Biochemist: The target is a bacterial transcriptional regulator.

Target sequence: MSTYKNLKKRLLKNKNIKKEYERLRPEYKILDKIISLRLKSNLTQKELANRLNTKQSAISRLERGMINPTMTFLNKLASVFGKKLIVEFK

Starting minibinder: MSEKEAVKALETLYSAYLKVEADEITQKDVYKILSRLEKFLKKSAKDVSDYLAWLMKKLAKVPEPDAKRKTLKYLRLAMVKIMRSFDAQ

Predicted complex (target, then binder):
């Protein structure tokens, strides 16, 4: 097991760090999905930005996790990919 | 970001986290630590360095009664950001 994986395992044994790690999980799931949809469609960040009427820099910051997308933005993104946004509370 | 860089940054942040818990260092000390890590990662992990700069701005605005609690929170956020960013590579 790599030095990084051992360190990550140790950090996640701390309950407050693990709680923070898990609290951000839905946000990271949506980011992973956005990146996957763009890549599967063979779109660059610039091409996706054009379809969304926004700047490439906004897509770059979004995919790097530097901003939280609005529900309006997520609905527009789903529409670009012919998808519907479904939200569940479990 | 290389494995070496991720490990160094995480070790630095976790050491600082334990020291804040033990009241050995302050909010101002953590600000300086975040500043050094921001510079350290600026070329190899721009997304992480920008996130650290954002945390530094938030940390600078924390009033004294919330200092320890928020400092610990921002250290956790920094560690989580690095872990998730390294894993996504």
């Amino acid at each position: 097991m790599s030095t990084y994986k051992n360190l990550k395992k140790r950090l996640l044994k701390n309950k407050n760090i693990k709680k923070e790690y898990e609290r951000l999980r839905p946000e990271y799931k949506i980011l992973d999905k956005i990146i996957s949809l763009r890549l599967k469609s063979n779109l660059t960040q610039k091409e996706l930005a054009n379809r969304l009427n926004t700047k490439q820099s906004a897509i770059s910051r979004l995919e790097r996790g530097m901003i939280n997308p609005t529900m309006t933005f997520l609905n527009k993104l789903a529409s670009v990919f012919g998808k519907k946004l479904i939200v569940e509370f479990k | 970001m290389s494995e070496k860089e991720a490990v160094k940054a995480l070790e630095t942040l976790y050491s600082a986290y334990l020291k804040v818990e033990a009241d050995e260092i302050t909010q101002k000390d953590v600000y300086k630590i975040l500043s050094r890590l921001e510079k350290f990662l600026k070329k190899s992990a721009k997304d992480v360095s920008d996130y650290l700069a954002w945390l530094m701005k938030k940390l600078a605005k924390v009033p004294e009664p919330d200092a320890k609690r928020k400092t610990l929170k921002y250290l956790r956020l920094a560690m989580v950001k690095i872990m998730r960013s390294f894993d996504a590579q």

Structural biologist: Every structure and change in binding here comes from computer prediction, with nothing measured at the bench.

Biochemist: What do the binder swaps L10W and L77R do?

Structural biologist: Computed binding goes down. In helix 1, L10 nestles against the target's Y4, L7 and L11, whereas the bulkier tryptophan misses Y4. In helix 4, R77 adds contact with target L24 but brings positive charge near target R23. Either could hurt, and the starting design remains the running best.

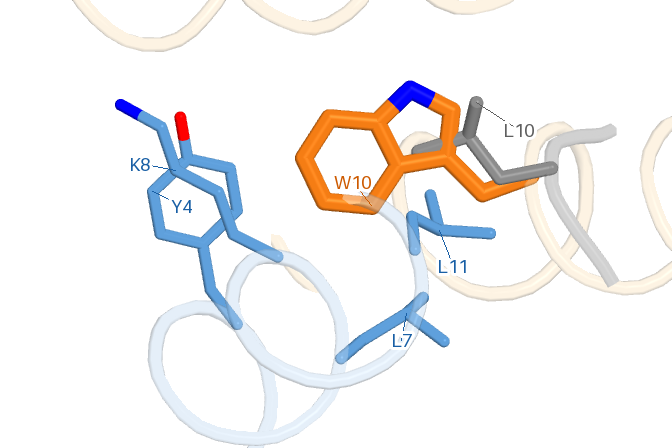
L10W beside target Y4, L7, K8 and L11, with the old side chain gray, the new one orange and target residues blue. The close-ups each come from a single predicted structure, whose polar contacts are dashed; the text counts only contacts that most of the models share.

Biochemist: How about E3F with E11M?

Structural biologist: Computed binding drops sharply, and the candidate cannot be placed reliably. E3 normally hydrogen-bonds to the target's S2 and the backbone of T3 and Y4, which a phenylalanine side chain cannot do. E11 rests against target L7, but what methionine does there is unclear.

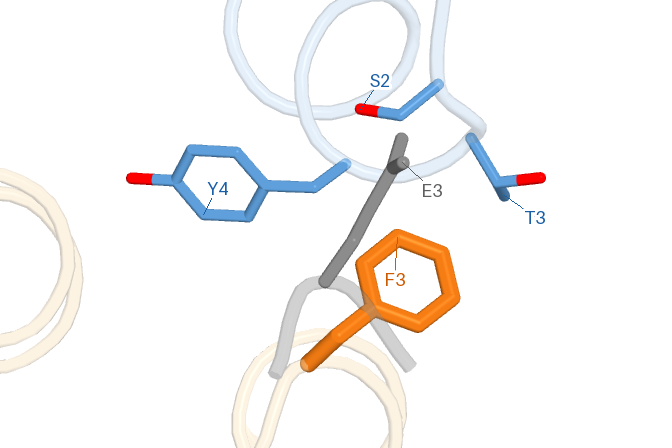
E3F with target S2, T3 and Y4.

Biochemist: And E11K, D47S and F86Y?

Structural biologist: Computed binding holds about level, so the running best stands. K11 still meets the target's L7 despite the reversed charge, and Y86 keeps an aromatic ring against target Y4. In helix 3, the shorter S47 only grazes target R64, which D47 lies against.

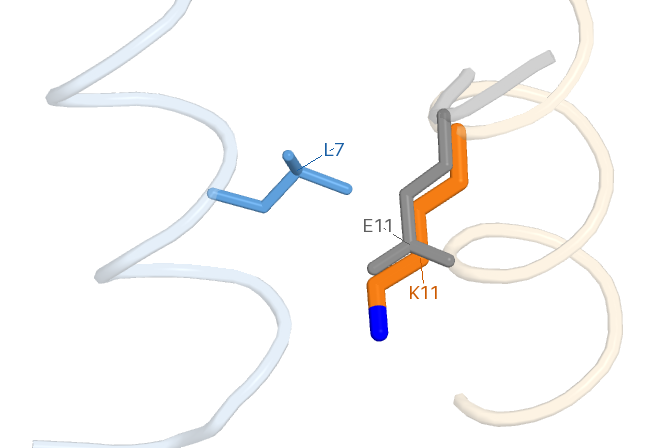
E11K next to target L7.

Biochemist: What if F86Y comes with P65A?

Structural biologist: Computed binding goes up substantially, making this the running best. Position 86 still contacts the target's Y4, and position 65 has no lasting target contact either way. Elsewhere, binder D50 and K73 gain salt bridges to target R64 and E20, and binder K81 reaches target Y28. Removing proline may let helix 4 settle differently, but neither swap appears alone.

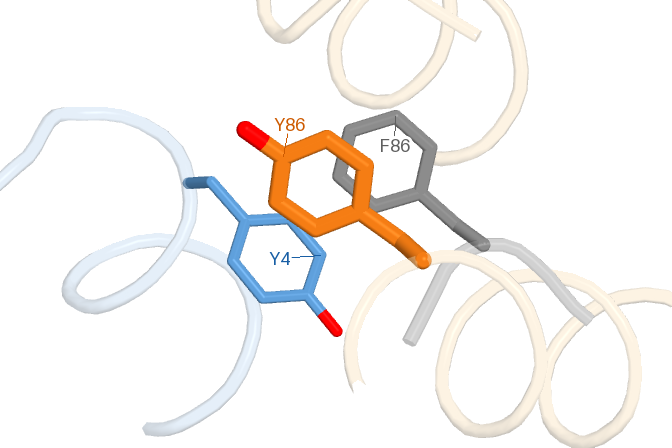
F86Y alongside target Y4.

Biochemist: With those carried forward, what about E3R and Y51F?

Structural biologist: Computed binding goes down steeply. R3 touches the target's Y4 but loses the glutamate's hydrogen bonds. A carboxylate suits the exposed backbone NH groups at the start of a helix, and arginine does not. F51 also leaves target M66, where the tyrosine sits, and just brushes R64.

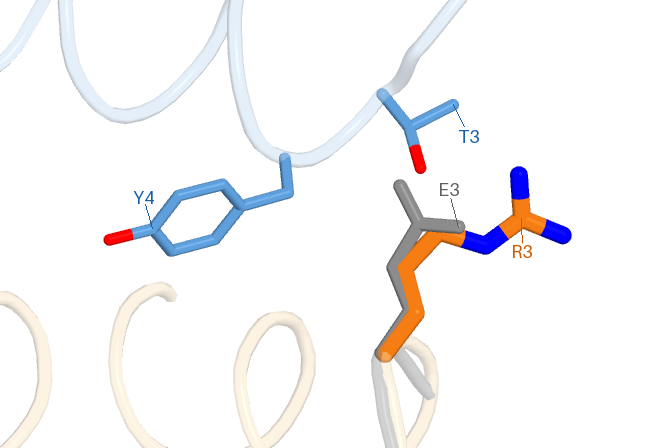
E3R near target T3 and Y4, with the old binder overlaid on the new pose.

Biochemist: How do L10I and L77I fare?

Structural biologist: There is a large fall in computed binding. I10 keeps the same target neighbours, and I77 adds target L24 to E20, so their contacts do not explain it. Binder K81 does lose its hydrogen bond to the target's R64 backbone. Perhaps branching near the backbone suits these helices less well.

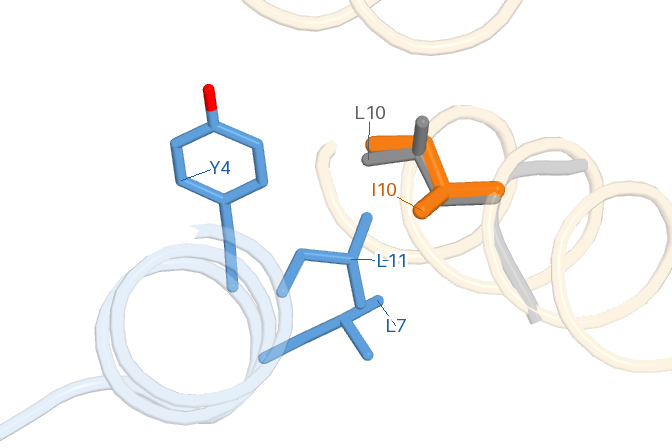
L10I among target Y4, L7 and L11.

Biochemist: What happens with Y17W, W54F and R84K?

Structural biologist: Computed binding goes down a long way. Binder residue 17 moves from the target's I17 to N14, and the smaller F54 lets go of target M66. K84 keeps arginine's hydrogen bond to the target's Y21 backbone, but loses the one to its side chain and no longer reaches Y28.

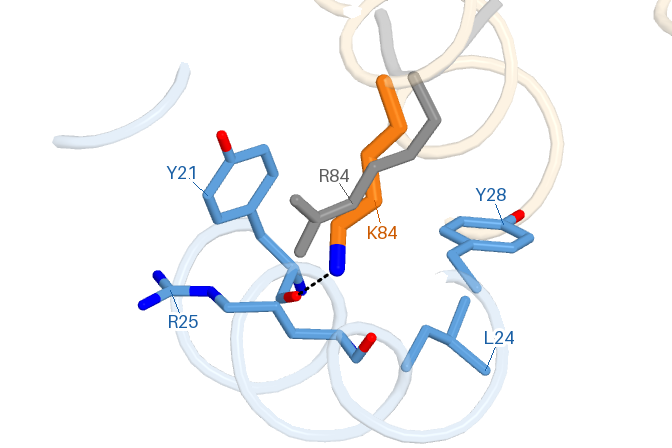
R84K facing target Y21, L24, R25 and Y28.

Biochemist: And W54Y with M83I?

Structural biologist: Computed binding falls heavily. Tyrosine at 54 also fails to hold the target's M66, suggesting that tryptophan's reach matters. M83 stretches among target K8, L12 and Y21, while the shorter isoleucine misses L12, though its backbone still hydrogen-bonds to Y4.

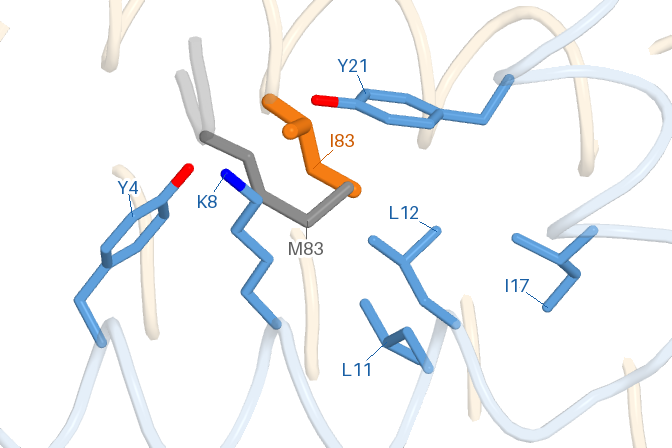
M83I amid target Y4, K8, L11, L12, I17 and Y21.

Biochemist: What about M83Y and D87A?

Structural biologist: Computed binding goes down drastically, with no dependable placement of the binder. Alanine cannot supply D87's hydrogen bond to the target's Y4 or its salt bridge to K8. A rigid tyrosine may also fit poorly where flexible methionine lies, though that is only inference.

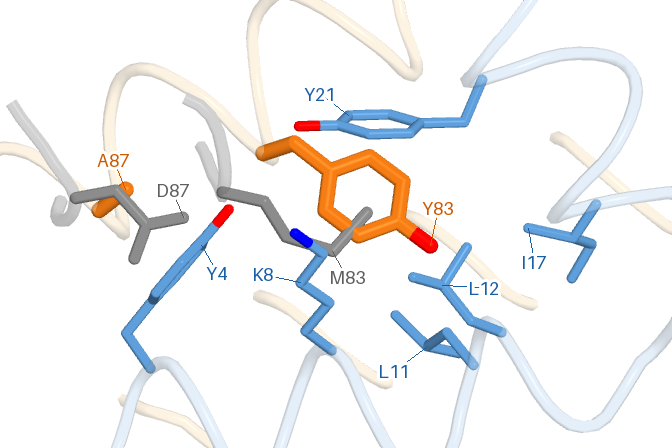
M83Y and D87A with target Y4, K8, L11, L12, I17 and Y21.

Biochemist: Suppose the swaps are Y17R, M79I and K81Y.

Structural biologist: Computed binding is far lower, and the binder shifts. Its R17 only skims the target's I17, while I79 keeps I17 but loses target L11. Y81 lies against target D32, giving up lysine's contact with Y28 and hydrogen bond to the R64 backbone. Helix 3 loses contacts with target R64 and M66 too.

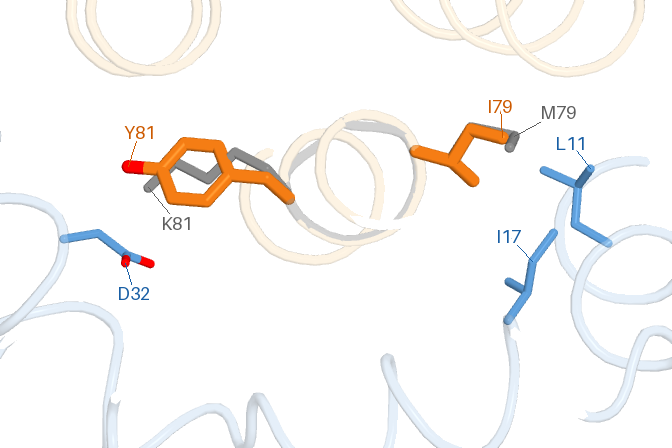
K81Y and M79I with target L11, I17 and D32, the old binder overlaid on the new pose.

Biochemist: How does a candidate with R76Q and M79L do?

Structural biologist: Computed binding goes down markedly. R76 lies along the target's N16 and I17 and forms a salt bridge with E20. Neutral glutamine stays near N16 and E20 but loses the charge pairing, a plausible cost. L79 meanwhile keeps target I17 and misses L11.

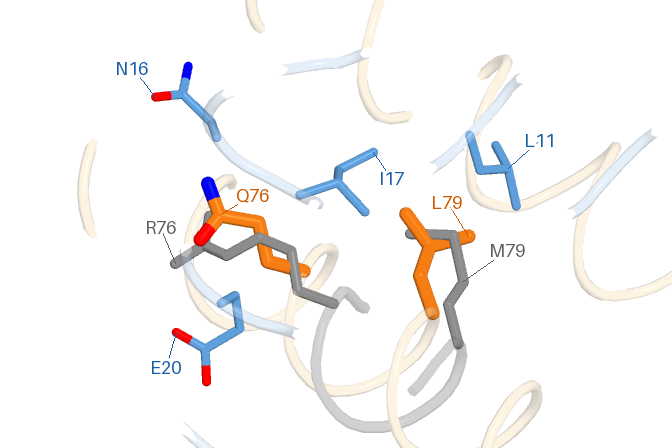
R76Q and M79L beside target L11, N16, I17 and E20.

Biochemist: And L10D, Y51L and K81A?

Structural biologist: They bring a steep drop in computed binding. D10 gains a hydrogen bond to the target's Y4 but loses L7, and puts a charge against a greasy patch. L51 still touches target M66, whereas A81 is too short for lysine's contacts. Binder D87 also loses its hold on Y4.

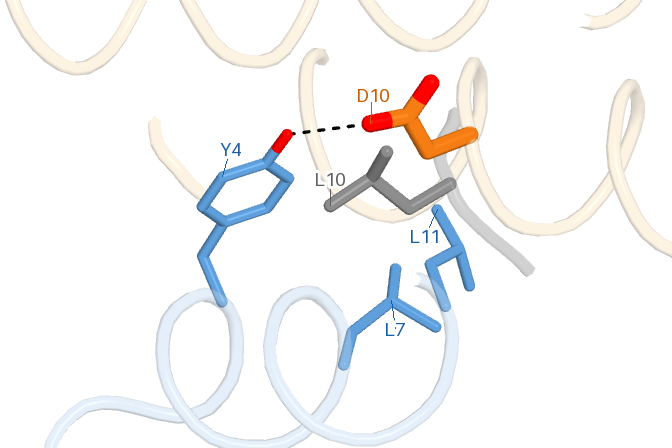
L10D against target Y4, L7 and L11.

Biochemist: What comes of E11Q with V80M?

Structural biologist: Computed binding goes down sharply, though both positions keep their partners: target L7 for Q11, and target E20, Y21 and L24 for M80. Nearby, binder K81, M83 and R84 each lose an interaction. The longer methionine may crowd helix 4 against the target.

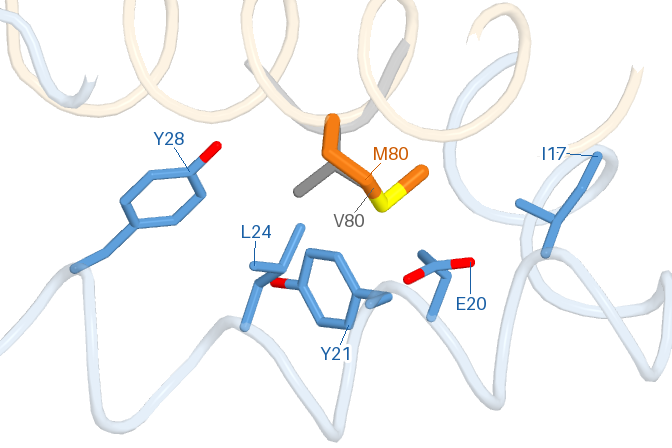
V80M among target I17, E20, Y21, L24 and Y28.

Biochemist: What about Y14E and E21K on the binder?

Structural biologist: Computed binding sinks considerably. Y14 covers the target's L11 and I17, while glutamate gains a salt bridge to target R10 but leaves I17. That may be a poor trade for an aromatic ring on nonpolar surface. Position 21 goes from grazing target N16 to no lasting contact.

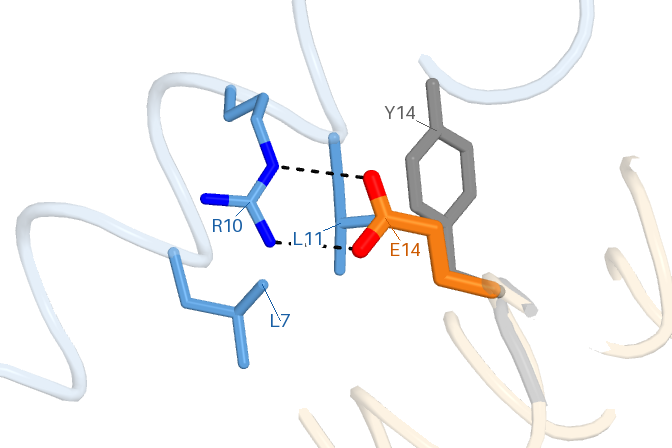
Y14E near target L7, R10 and L11, with the old binder overlaid on the new pose.

Biochemist: And Y17P with K81E?

Structural biologist: Computed binding goes down greatly, and the binder sits differently. P17 loses the target's I17 and may distort helix 1, since proline lacks a backbone NH. E81 loses target Y28, and its carboxylate cannot replace lysine as a hydrogen-bond donor to the R64 backbone.

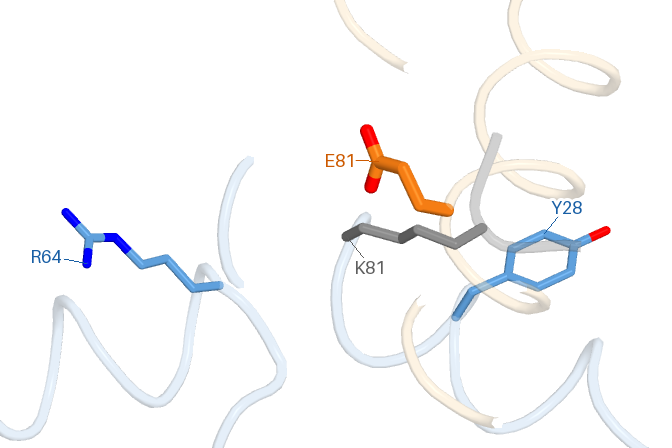
K81E with target Y28 and R64.

Biochemist: How about E3R, D50P and D87G?

Structural biologist: The result is much lower computed binding. R3 again forfeits the hydrogen bonds at the target's N-terminus. P50 touches target R64 without a salt bridge, and G87 gives up the polar links to target Y4 and K8. With these acids removed together, their separate costs are unknown.

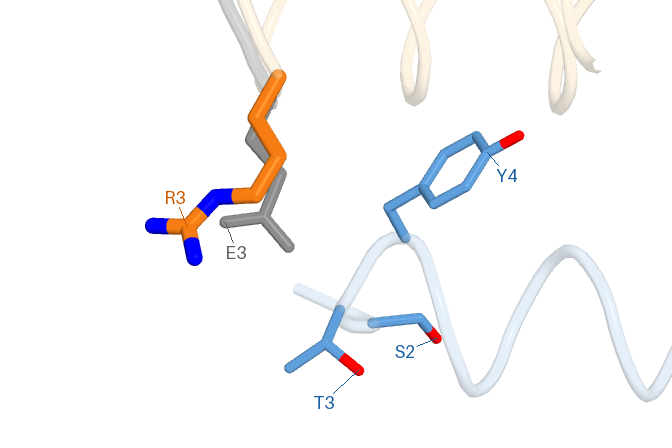
E3R beside target S2, T3 and Y4.

Biochemist: What do M79D, V80A and R84F give?

Structural biologist: Computed binding goes up, and this becomes the running best. F84 lies against the target's Y21, L24, R25 and Y28, giving up arginine's hydrogen bonds but removing a positive charge beside R25. D79 now only brushes target L11 and I17, and A80 only brushes Y21 and L24. The ring's fit may outweigh those losses, perhaps with alanine making room, but no swap is isolated.

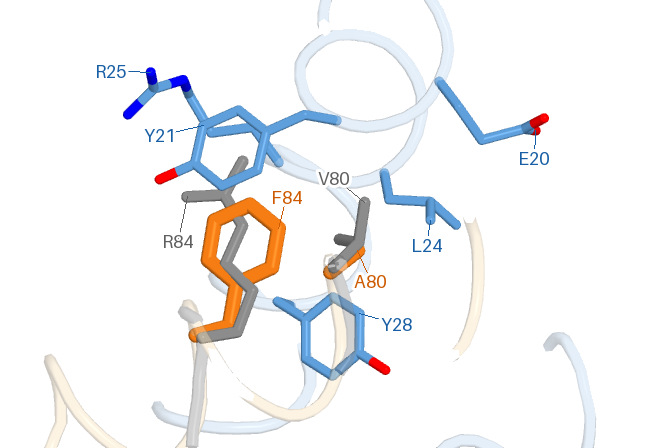
R84F and V80A facing target E20, Y21, L24, R25 and Y28.

Biochemist: Building on that candidate, what about E11L and F84W?

Structural biologist: Computed binding goes down by a wide margin. L11 on the binder still meets the target's L7, and W84 keeps phenylalanine's partners while hydrogen-bonding to the target's Y21 backbone. Those contacts do not explain the drop. Elsewhere, binder V7 and Y17 lose contacts and D50 loses its salt bridge, so the overall fit may be disturbed.

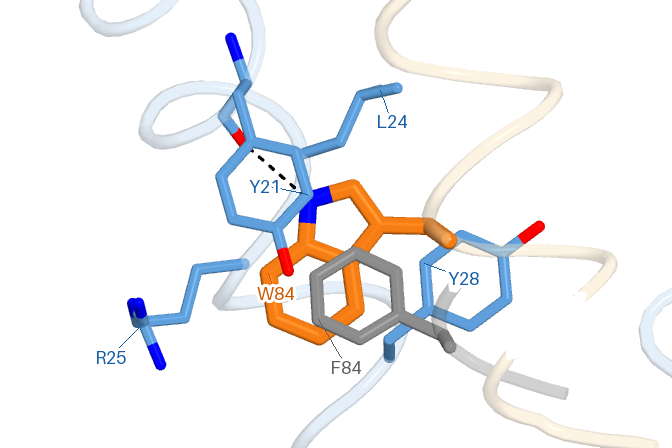
F84W against target Y21, L24, R25 and Y28.

Biochemist: And L10M, R76Q and Y86W?

Structural biologist: Computed binding falls a long way. M10 adds the target's K8 to leucine's partners, and W86 stays against target Y4. Q76 hydrogen-bonds to the target's N16 backbone but again loses I17 and the E20 salt bridge, the likeliest cost among these swaps.

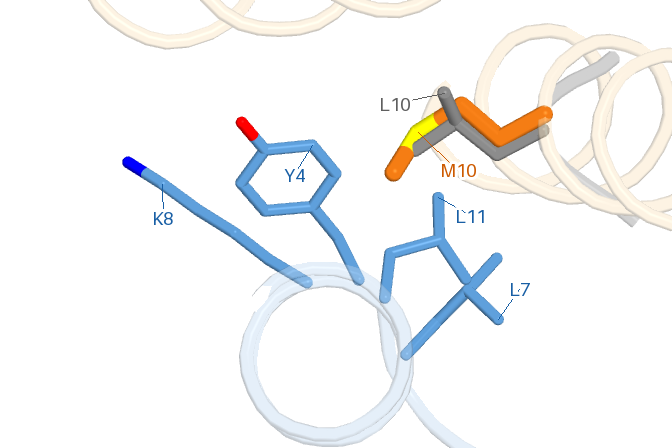
L10M among target Y4, L7, K8 and L11.

Biochemist: Which design is best overall?

Structural biologist: The one carrying P65A, M79D, V80A, R84F and F86Y. Its computed binding is far above the starting design's, and its interface is predicted with confidence.

Final sequence: MSEKEAVKALETLYSAYLKVEADEITQKDVYKILSRLEKFLKKSAKDVSDYLAWLMKKLAKVPEADAKRKTLKYLRLADAKIMFSYDAQ

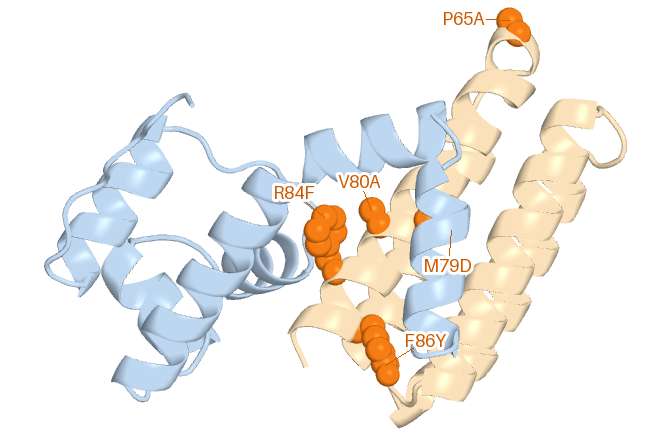
The final complex, target pale blue and binder pale orange, with side chains that differ from the start as orange spheres.

Biochemist: So what does this target want from a binder?

Structural biologist: Most swaps come in groups, so single-position preferences are inferences. The predictions favor helices 1 and 4 carrying the interface, with helix 3 in support. They favor leucine at binder position 10 and tyrosines at 14 and 17 over the target's Y4, L7, L11 and I17. Flexible M83 suits the space by target K8 and Y21, and W54 reaches target M66. Phenylalanine at 84, with a small residue at 80, suits the patch around target Y21, L24 and Y28. Alanine at 65 with tyrosine at 86 is also favored.

Around that core, they favor acids at binder 3, 50 and 87, facing the target's N-terminal backbone, R64 and K8 respectively. Binder K73 and R76 pair with target E20, and K81 donates a hydrogen bond to the target's R64 backbone. They argue against removing those charges, putting prolines in the contact helices, placing acids at 10 or 14, or assuming that a larger side chain fits better because it touches more.